The target is PduM, a propanediol utilization protein from Levilactobacillus.

Target sequence: MKLVIEVEPLVAQVLNKLKRREQQTYHCTYDRTAAAPSTQVFLDNATVTVANVSIELIHALYGMNVDNQWVAWVLQGIDYQVDFQFTINELAINFIPRSMLLDWPLLFVTPQSQPIKAVYPRLISRSVLAALPDKTIVVVTPQQRLTDEASTVRAVKQMKLQMRTDEECIWQK

Its site spans an N-terminal strand, the helix that follows, and nearby residues from later in the chain. The starting design is an 81-residue minibinder.

Starting sequence: SLDKIKDPDDLAEFLSLVDKRYAKGDELNAAGATEVDDYIPLFLLIRKLVSIAIKNGATVVITVEPDPKRKGKDLLIIDIN

Predicted starting complex, target first:
């Protein structure tokens, strides 16, 4: 298969902008009463950090509720291959749907910049934890266990296990 | 192919291969920011398609050739096998 693209004199300028974009981060704060930022942000920045993400925004995003301007904005940023980083209060971690932590192209972090992750295996090996950043908060279910080797890796990398005591997020019930 | 992409997620490698084939673009730096912005989604989509193709075992070759329909214009050809 061949993709054939007409090359305009602008190609070098486009490539230079893409290079600069990869080094740029846009920072904003979620405010449900404010308009979402301009979609120009996604053309200028490869990384977007959204502070003060609420459970309400996570719920609306998980439901694909595009009537929420911020949901529509995030989904468009994903289409532009933006790396989103959402800052959420540590007390709200168990309100993030497990599938969003596993499958969605979003990074959740605490205000202290600790990554929040989930992992697929029921038996969590050392290689699974070794692949995660240091100080990651690993969200686990009652059915998941660490091997002895994984427990050593967790301690060395200063990871925290966040246990879900409920089978689902409270708002999914 | 001489210009195979080694890391499908490496934007710098993708851009380097395209730059190697199209060295004349800098002479037209007077273009407006809006015109450049119109091409950003296209190049991001192309990068995504190339990444998916390589992850599925395809070989990707990037070439630039003169456009037979437009004098002094070029075609960027992305050949996925």
């Amino acid at each position: 298969m061949k993709l054939v693209i007409e090359v305009e004199p602008l190609v070098a300028q486009v490539l230079n902008k893409l290079k600069r974009r990869e080094q740029q981060t846009y920072h904003c704060t979620y405010d449900r009463t404010a308009a979402a930022p301009s979609t120009q942000v996604f053309l200028d920045n490869a990384t977007v950090t959204v502070a003060n993400v609420s459970i309400e925004l996570i719920h609306a995003l998980y439901g694909m509720n595009v009537d929420n301007q911020w949901v529509a904005w995030v989904l468009q940023g994903i289409d532009y291959q933006v790396d989103f980083q959402f800052t959420i209060n540590e007390l709200a971690i168990n309100f993030i749907p497990r599938s969003m932590l596993l499958d969605w192209p979003l990074l959740f972090v605490t205000p202290q910049s600790q990554p929040i992750k989930a992992v697929y295996p029921r038996l969590i090996s050392r290689s699974v934890l070794a692949a995660l950043p240091d100080k990651t908060i690993v969200v686990v279910t009652p059915q998941q266990r660490l091997t002895d080797e994984a427990s050593t890796v967790r301690a060395v990398k200063q990871m925290k296990l966040q246990m879900r005591t409920d089978e689902e997020c409270i708002w999914q019930k | 192919s001489l210009d195979k992409i080694k890391d499908p997620d490496d934007l710098a490698e993708f851009l380097s291969l395209v730059d190697k084939r199209y060295a004349k673009g800098d002479e037209l730096n007077a273009a407006g920011a809006t015109e450049v912005d119109d091409y950003i989604p296209l190049f991001l989509l192309i990068r995504k398609l190339v990444s998916i193709a390589i992850k599925n075992g395809a070989t990707v070759v990037i070439t630039v050739e003169p456009d037979p329909k437009r004098k002094g214009k070029d075609l960027l050809i992305i050949d996925i096998n």

Structures and binding changes alike come from a computational model, not from measurement. Every substitution is in the binder, and each mutant is built from and compared with the incumbent, the best design so far.

I40F+D74K changes helix 2, where I40 rests against target K17, L18 and L43, and strand 2, where D74 pairs its backbone with target V7. Is this mutant predicted to bind worse than the incumbent?

Result: Yes, worse. The model cannot place it reliably. Crowding by phenylalanine or the charge reversal could be responsible.

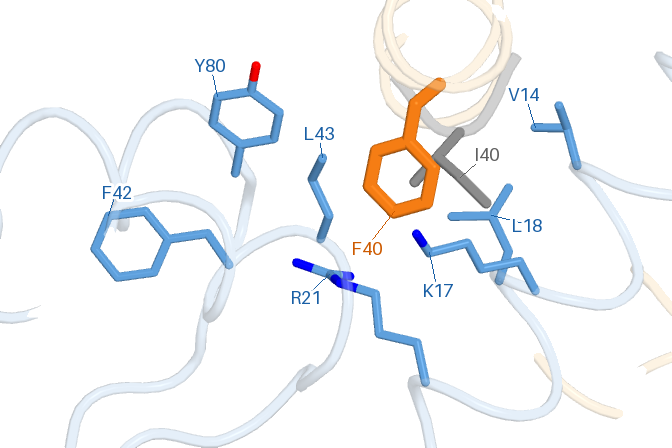
I40F near target K17, L18 and L43, with the old side chain gray, the new one orange and target residues blue. Only one of the repeated predictions is pictured each time, with dashes for its possible hydrogen bonds; the text goes by what most predictions agree on, which may be fewer bonds.

V36Y replaces a helix 2 valine lying against target Q13, V14 and K17. Does it reduce predicted affinity?

Result: Yes, affinity seems to decrease. No trustworthy binding arrangement emerges, perhaps because tyrosine is too large to sit so close to the target helix.

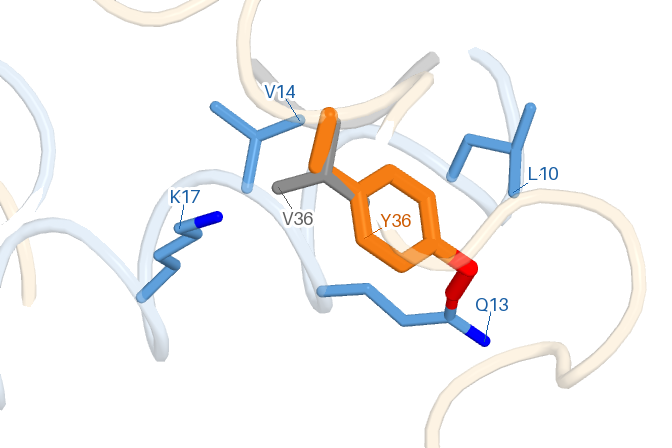
V36Y near target L10, Q13, V14 and K17.

L75I alters a strand 2 leucine that contacts target V4 and E6. Is it harmful or helpful to modelled binding?

Result: Neither, apparently, so the incumbent stays. Isoleucine, equally large and nonpolar, touches the same residues.

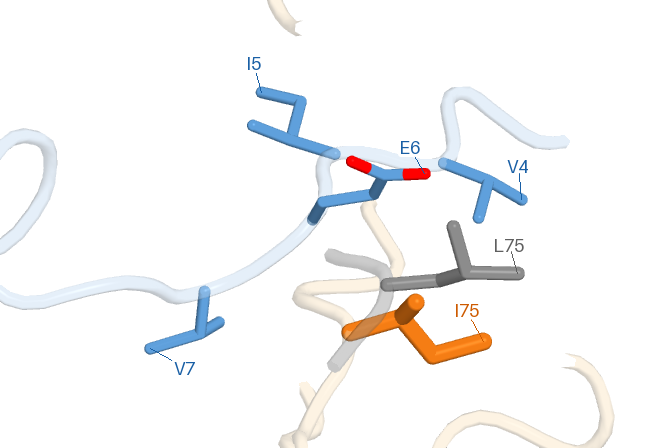
L75I beside target V4, I5, E6 and V7.

In R47K+L76I, helix 2's R47 starts with a salt bridge to target E22 and a hydrogen bond to Q81, close to the target's like-charged R21. Strand 2's L76 pairs with and leans on target I5. Is the mutant affinity-enhancing, affinity-reducing or affinity-neutral?

Result: Affinity-neutral in the prediction, and not kept. Lysine retains the salt bridge while losing both the hydrogen bond and the like-charge contact. I76 stays paired but leans on target V7. Preserving charge and pairing may be enough.

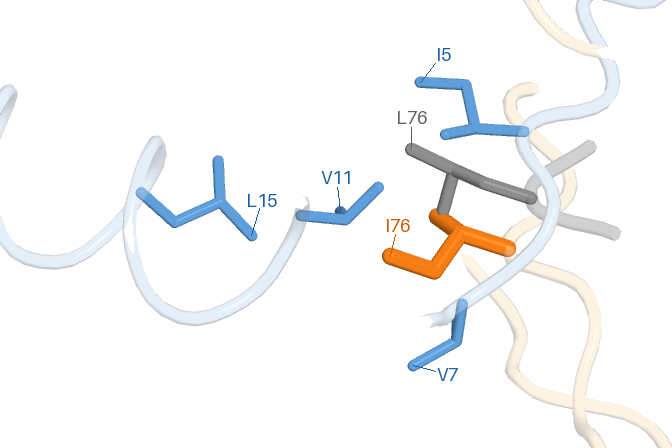
L76I near target I5, V7, V11 and L15.

L28F+L44Y replaces leucines in both helices. L28 touches target P9 and makes a backbone hydrogen bond with Q13; L44 touches target L18 and R21 and makes one with Q81. Better binder, worse binder or equivalent?

Result: A worse binder, as computed, with no dependable pose. Either aromatic ring might be too bulky.

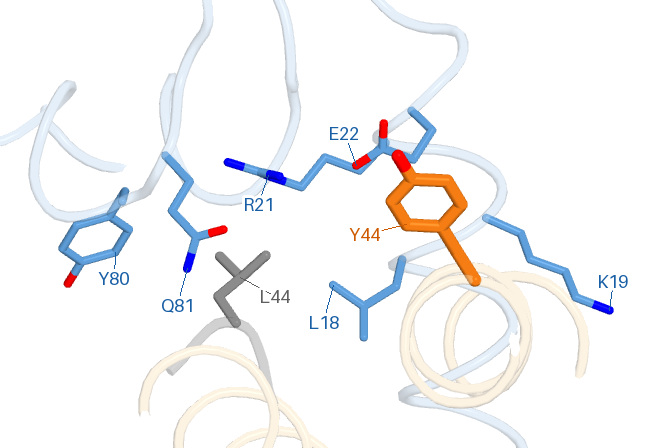
L44Y laid onto the incumbent's pose, near target L18, R21, Y80 and Q81.

D67N+K71P edits a loop where D67 lies near the like-charged target E6 and K71 has no lasting target contact. Is the mutant expected to bind worse than the incumbent?

Result: No, far better, and it becomes the incumbent. N67 hydrogen-bonds to E6, while P71 stays clear of the target. Binder Y39 and V64 gain contact with target V7 and V11 respectively, although binder R70 loses its salt bridge to E8. Relieving repulsion is a plausible cause, but proline may also stiffen the loop, so neither substitution can take sole credit.

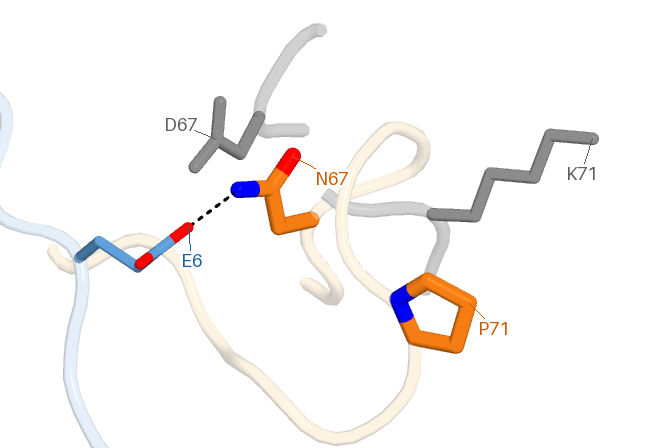
D67N+K71P with target E6.

R47Q replaces the helix 2 arginine that bridges to target E22 near target R21. Does it reduce predicted affinity?

Result: Yes, affinity seems to fall sharply. Glutamine makes no steady contact, and binder Y39 and V64 lose packing too. Since lysine was tolerated in an earlier mutant, positive charge probably matters here.

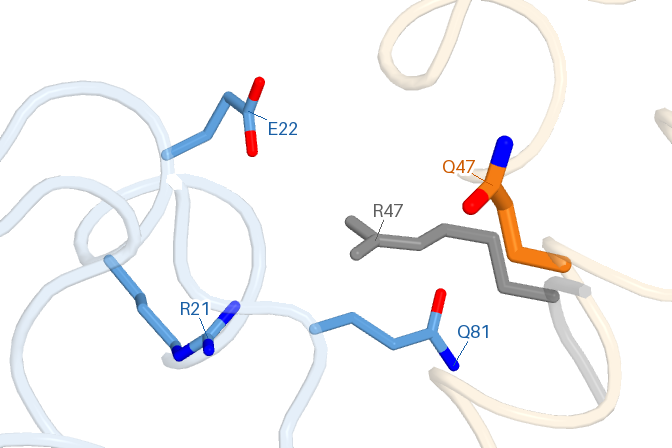
R47Q near target R21, E22 and Q81.

I80W sits at the end of strand 2, where I80 pairs its backbone with target M1. Is it harmful or helpful to modelled binding?

Result: Harmful, apparently. Tryptophan keeps the pairing and adds packing against target M1 and L3, so the contacts do not explain the loss.

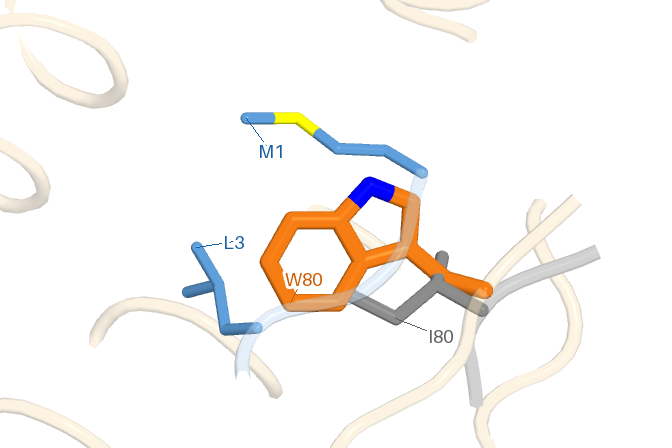
I80W beside target M1 and L3.

R21I replaces a helix 1 arginine that only grazes target L3, V4 and I5. Is it affinity-enhancing, affinity-reducing or affinity-neutral?

Result: Affinity-enhancing in the prediction, making this the new incumbent. I21 settles against target L3 and I5, while binder Y22 gains contact with L3 and a hydrogen bond to the V4 backbone. A nonpolar side chain likely suits this greasy face of the strand better than a charged one.

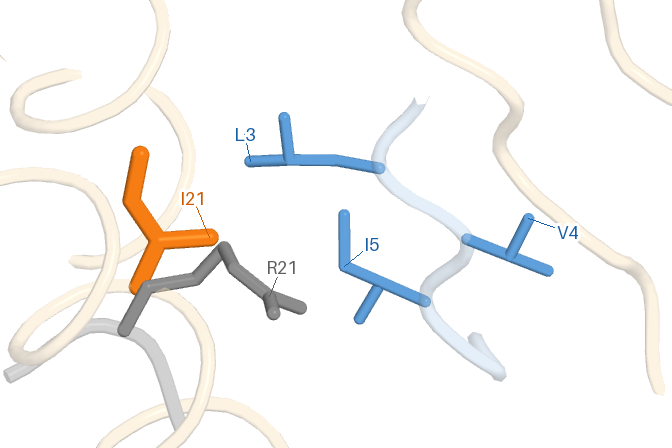
R21I beside target L3, V4 and I5.

Y39P+L75A removes a helix 2 tyrosine that covers target V7, E8, L10 and V14 and hydrogen-bonds to the E8 backbone, along with the strand 2 leucine on target V4 and E6. Better binder, worse binder or equivalent?

Result: A far worse binder, as computed. P39 reaches only target V14, and A75 hardly meets the strand. Both give up packing, and proline may also distort the helix.

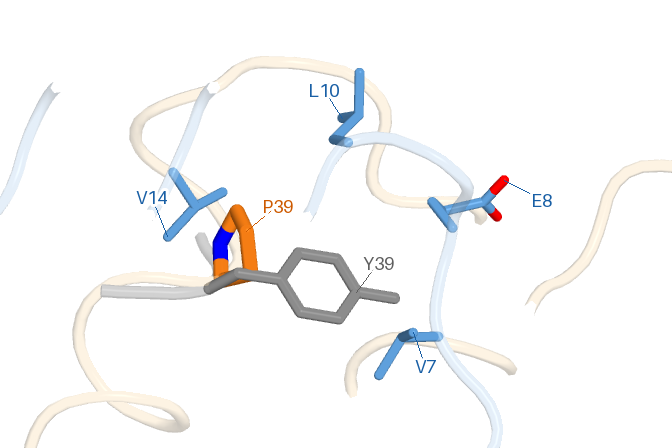
Y39P near target V7, E8, L10 and V14.

I77T+I78K changes strand 2, where I77 contacts target K2 and V4, and I78 pairs with and rests on target L3. Is the mutant expected to bind worse than the incumbent?

Result: Yes, far worse. The pose shifts, neither new residue holds a target contact, and binder F14 and V18 lose their packing on the start of the target strand. Making this nonpolar stretch polar probably undermines the pairing.

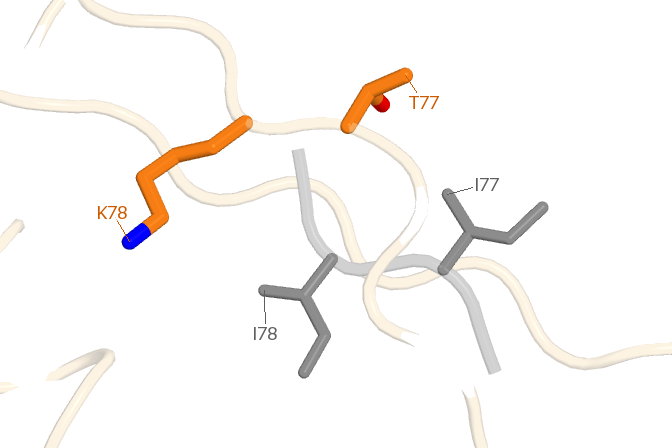
I77T+I78K, with the earlier binder laid onto the mutant's pose.

T59S+L76I involves strand 1's T59, which has no regular target contact, and strand 2's L76, paired with target I5 and now resting on V7. Does it reduce predicted affinity?

Result: No, affinity seems steady, and the incumbent stays. S59 remains out of contact. I76 adds target V11, while binder Y39 loses its hydrogen bond to E8; these small changes may offset each other.

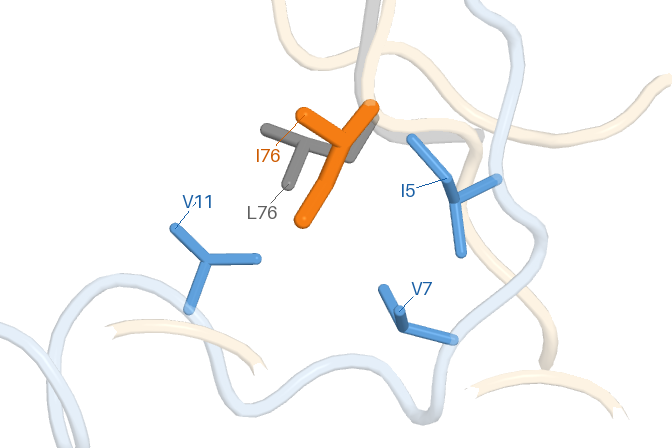
L76I near target I5, V7 and V11.

I21K+D37E replaces helix 1's isoleucine on target L3 and I5, plus a helix 2 aspartate that forms a salt bridge with target K17, hydrogen-bonds to Q40, touches L43 and lies near the like-charged D44. Is it harmful or helpful to modelled binding?

Result: Harmful, apparently. E37 preserves the aspartate's interactions, but K21 finds no stable contact, and helix 1 loses packing on target M1 and L3. Lysine is the likelier cause, in line with arginine's poorer showing there, though it is not tested alone.

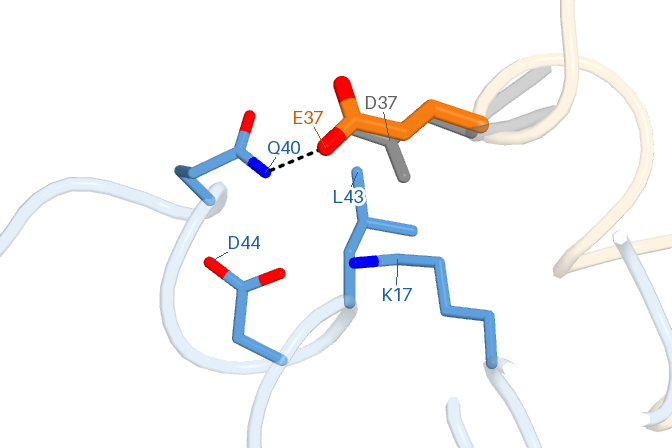
D37E near target K17, Q40, L43 and D44.

I40V shortens the helix 2 residue facing target K17, L18 and L43. Is it affinity-enhancing, affinity-reducing or affinity-neutral?

Result: Affinity-neutral in the prediction, and not kept. Valine loses L18 but holds K17 and L43, which seems sufficient.

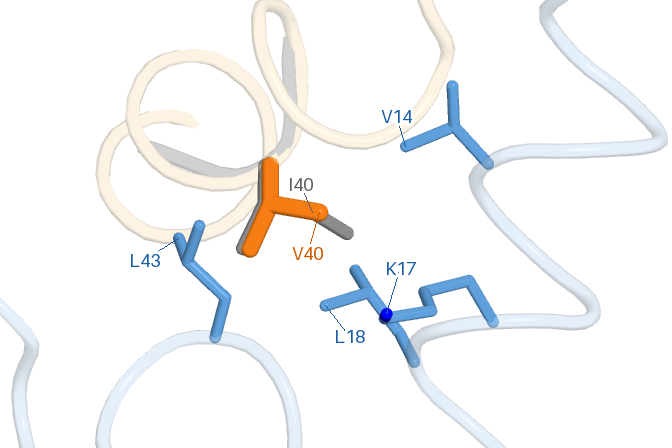
I40V near target V14, K17, L18 and L43.

L76F enlarges the strand 2 residue that pairs with target I5 and rests on V7. Better binder, worse binder or equivalent?

Result: Equivalent, as computed, so the incumbent stays. F76 keeps those contacts and reaches target V11, while binder F43 loses target L15. The position appears to accept several nonpolar shapes.

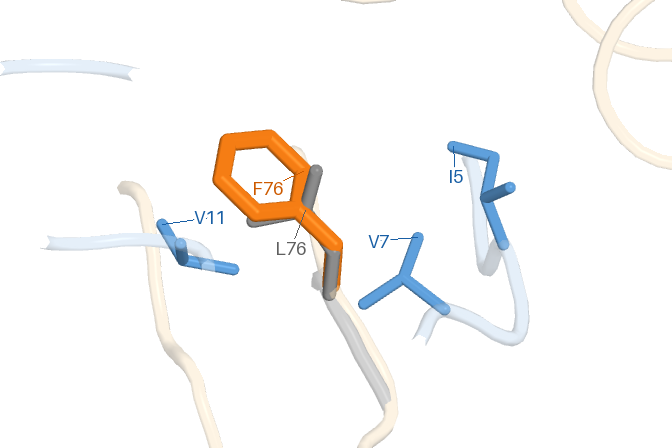
L76F near target I5, V7 and V11.

The best design overall is R21I+D67N+K71P, with a confidently modelled interface and far better predicted binding than the start.

Final sequence: SLDKIKDPDDLAEFLSLVDKIYAKGDELNAAGATEVDDYIPLFLLIRKLVSIAIKNGATVVITVEPNPKRPGKDLLIIDIN

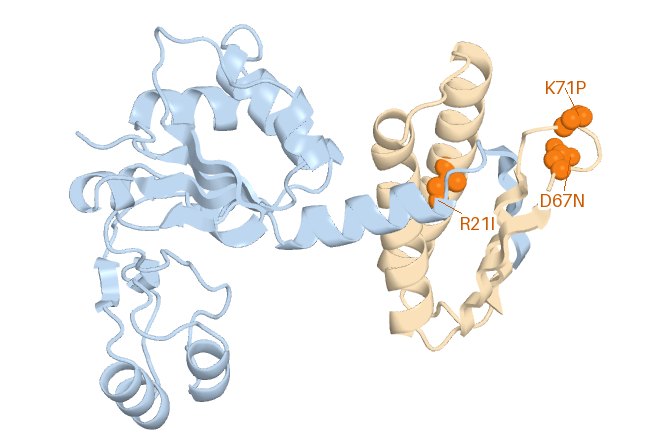
The final complex, with the target pale blue, the binder pale orange and side chains that differ from the start as orange spheres.

The predictions favor a binder that pairs its backbone with target M1, L3, I5 and V7 and covers that strand with nonpolar side chains. In binder numbering, this means isoleucine at 21, 77 and 78, leucine or isoleucine at 75, and leucine, isoleucine or phenylalanine at 76. Against the target helix, they favor compact aliphatic residues at 36 and 40, tyrosine at 39, and a positive charge at 47 to meet target E22. Near target E6, neutral N67 together with P71 is preferred.

They argue against charge at 21, losing the charge at 47, and large aromatics at 36 or 80. With less certainty, because these come in pairs, they also disfavor aromatics at 28, 40 or 44, lysine at 74, proline at 39, alanine at 75, and polar residues at 77 and 78.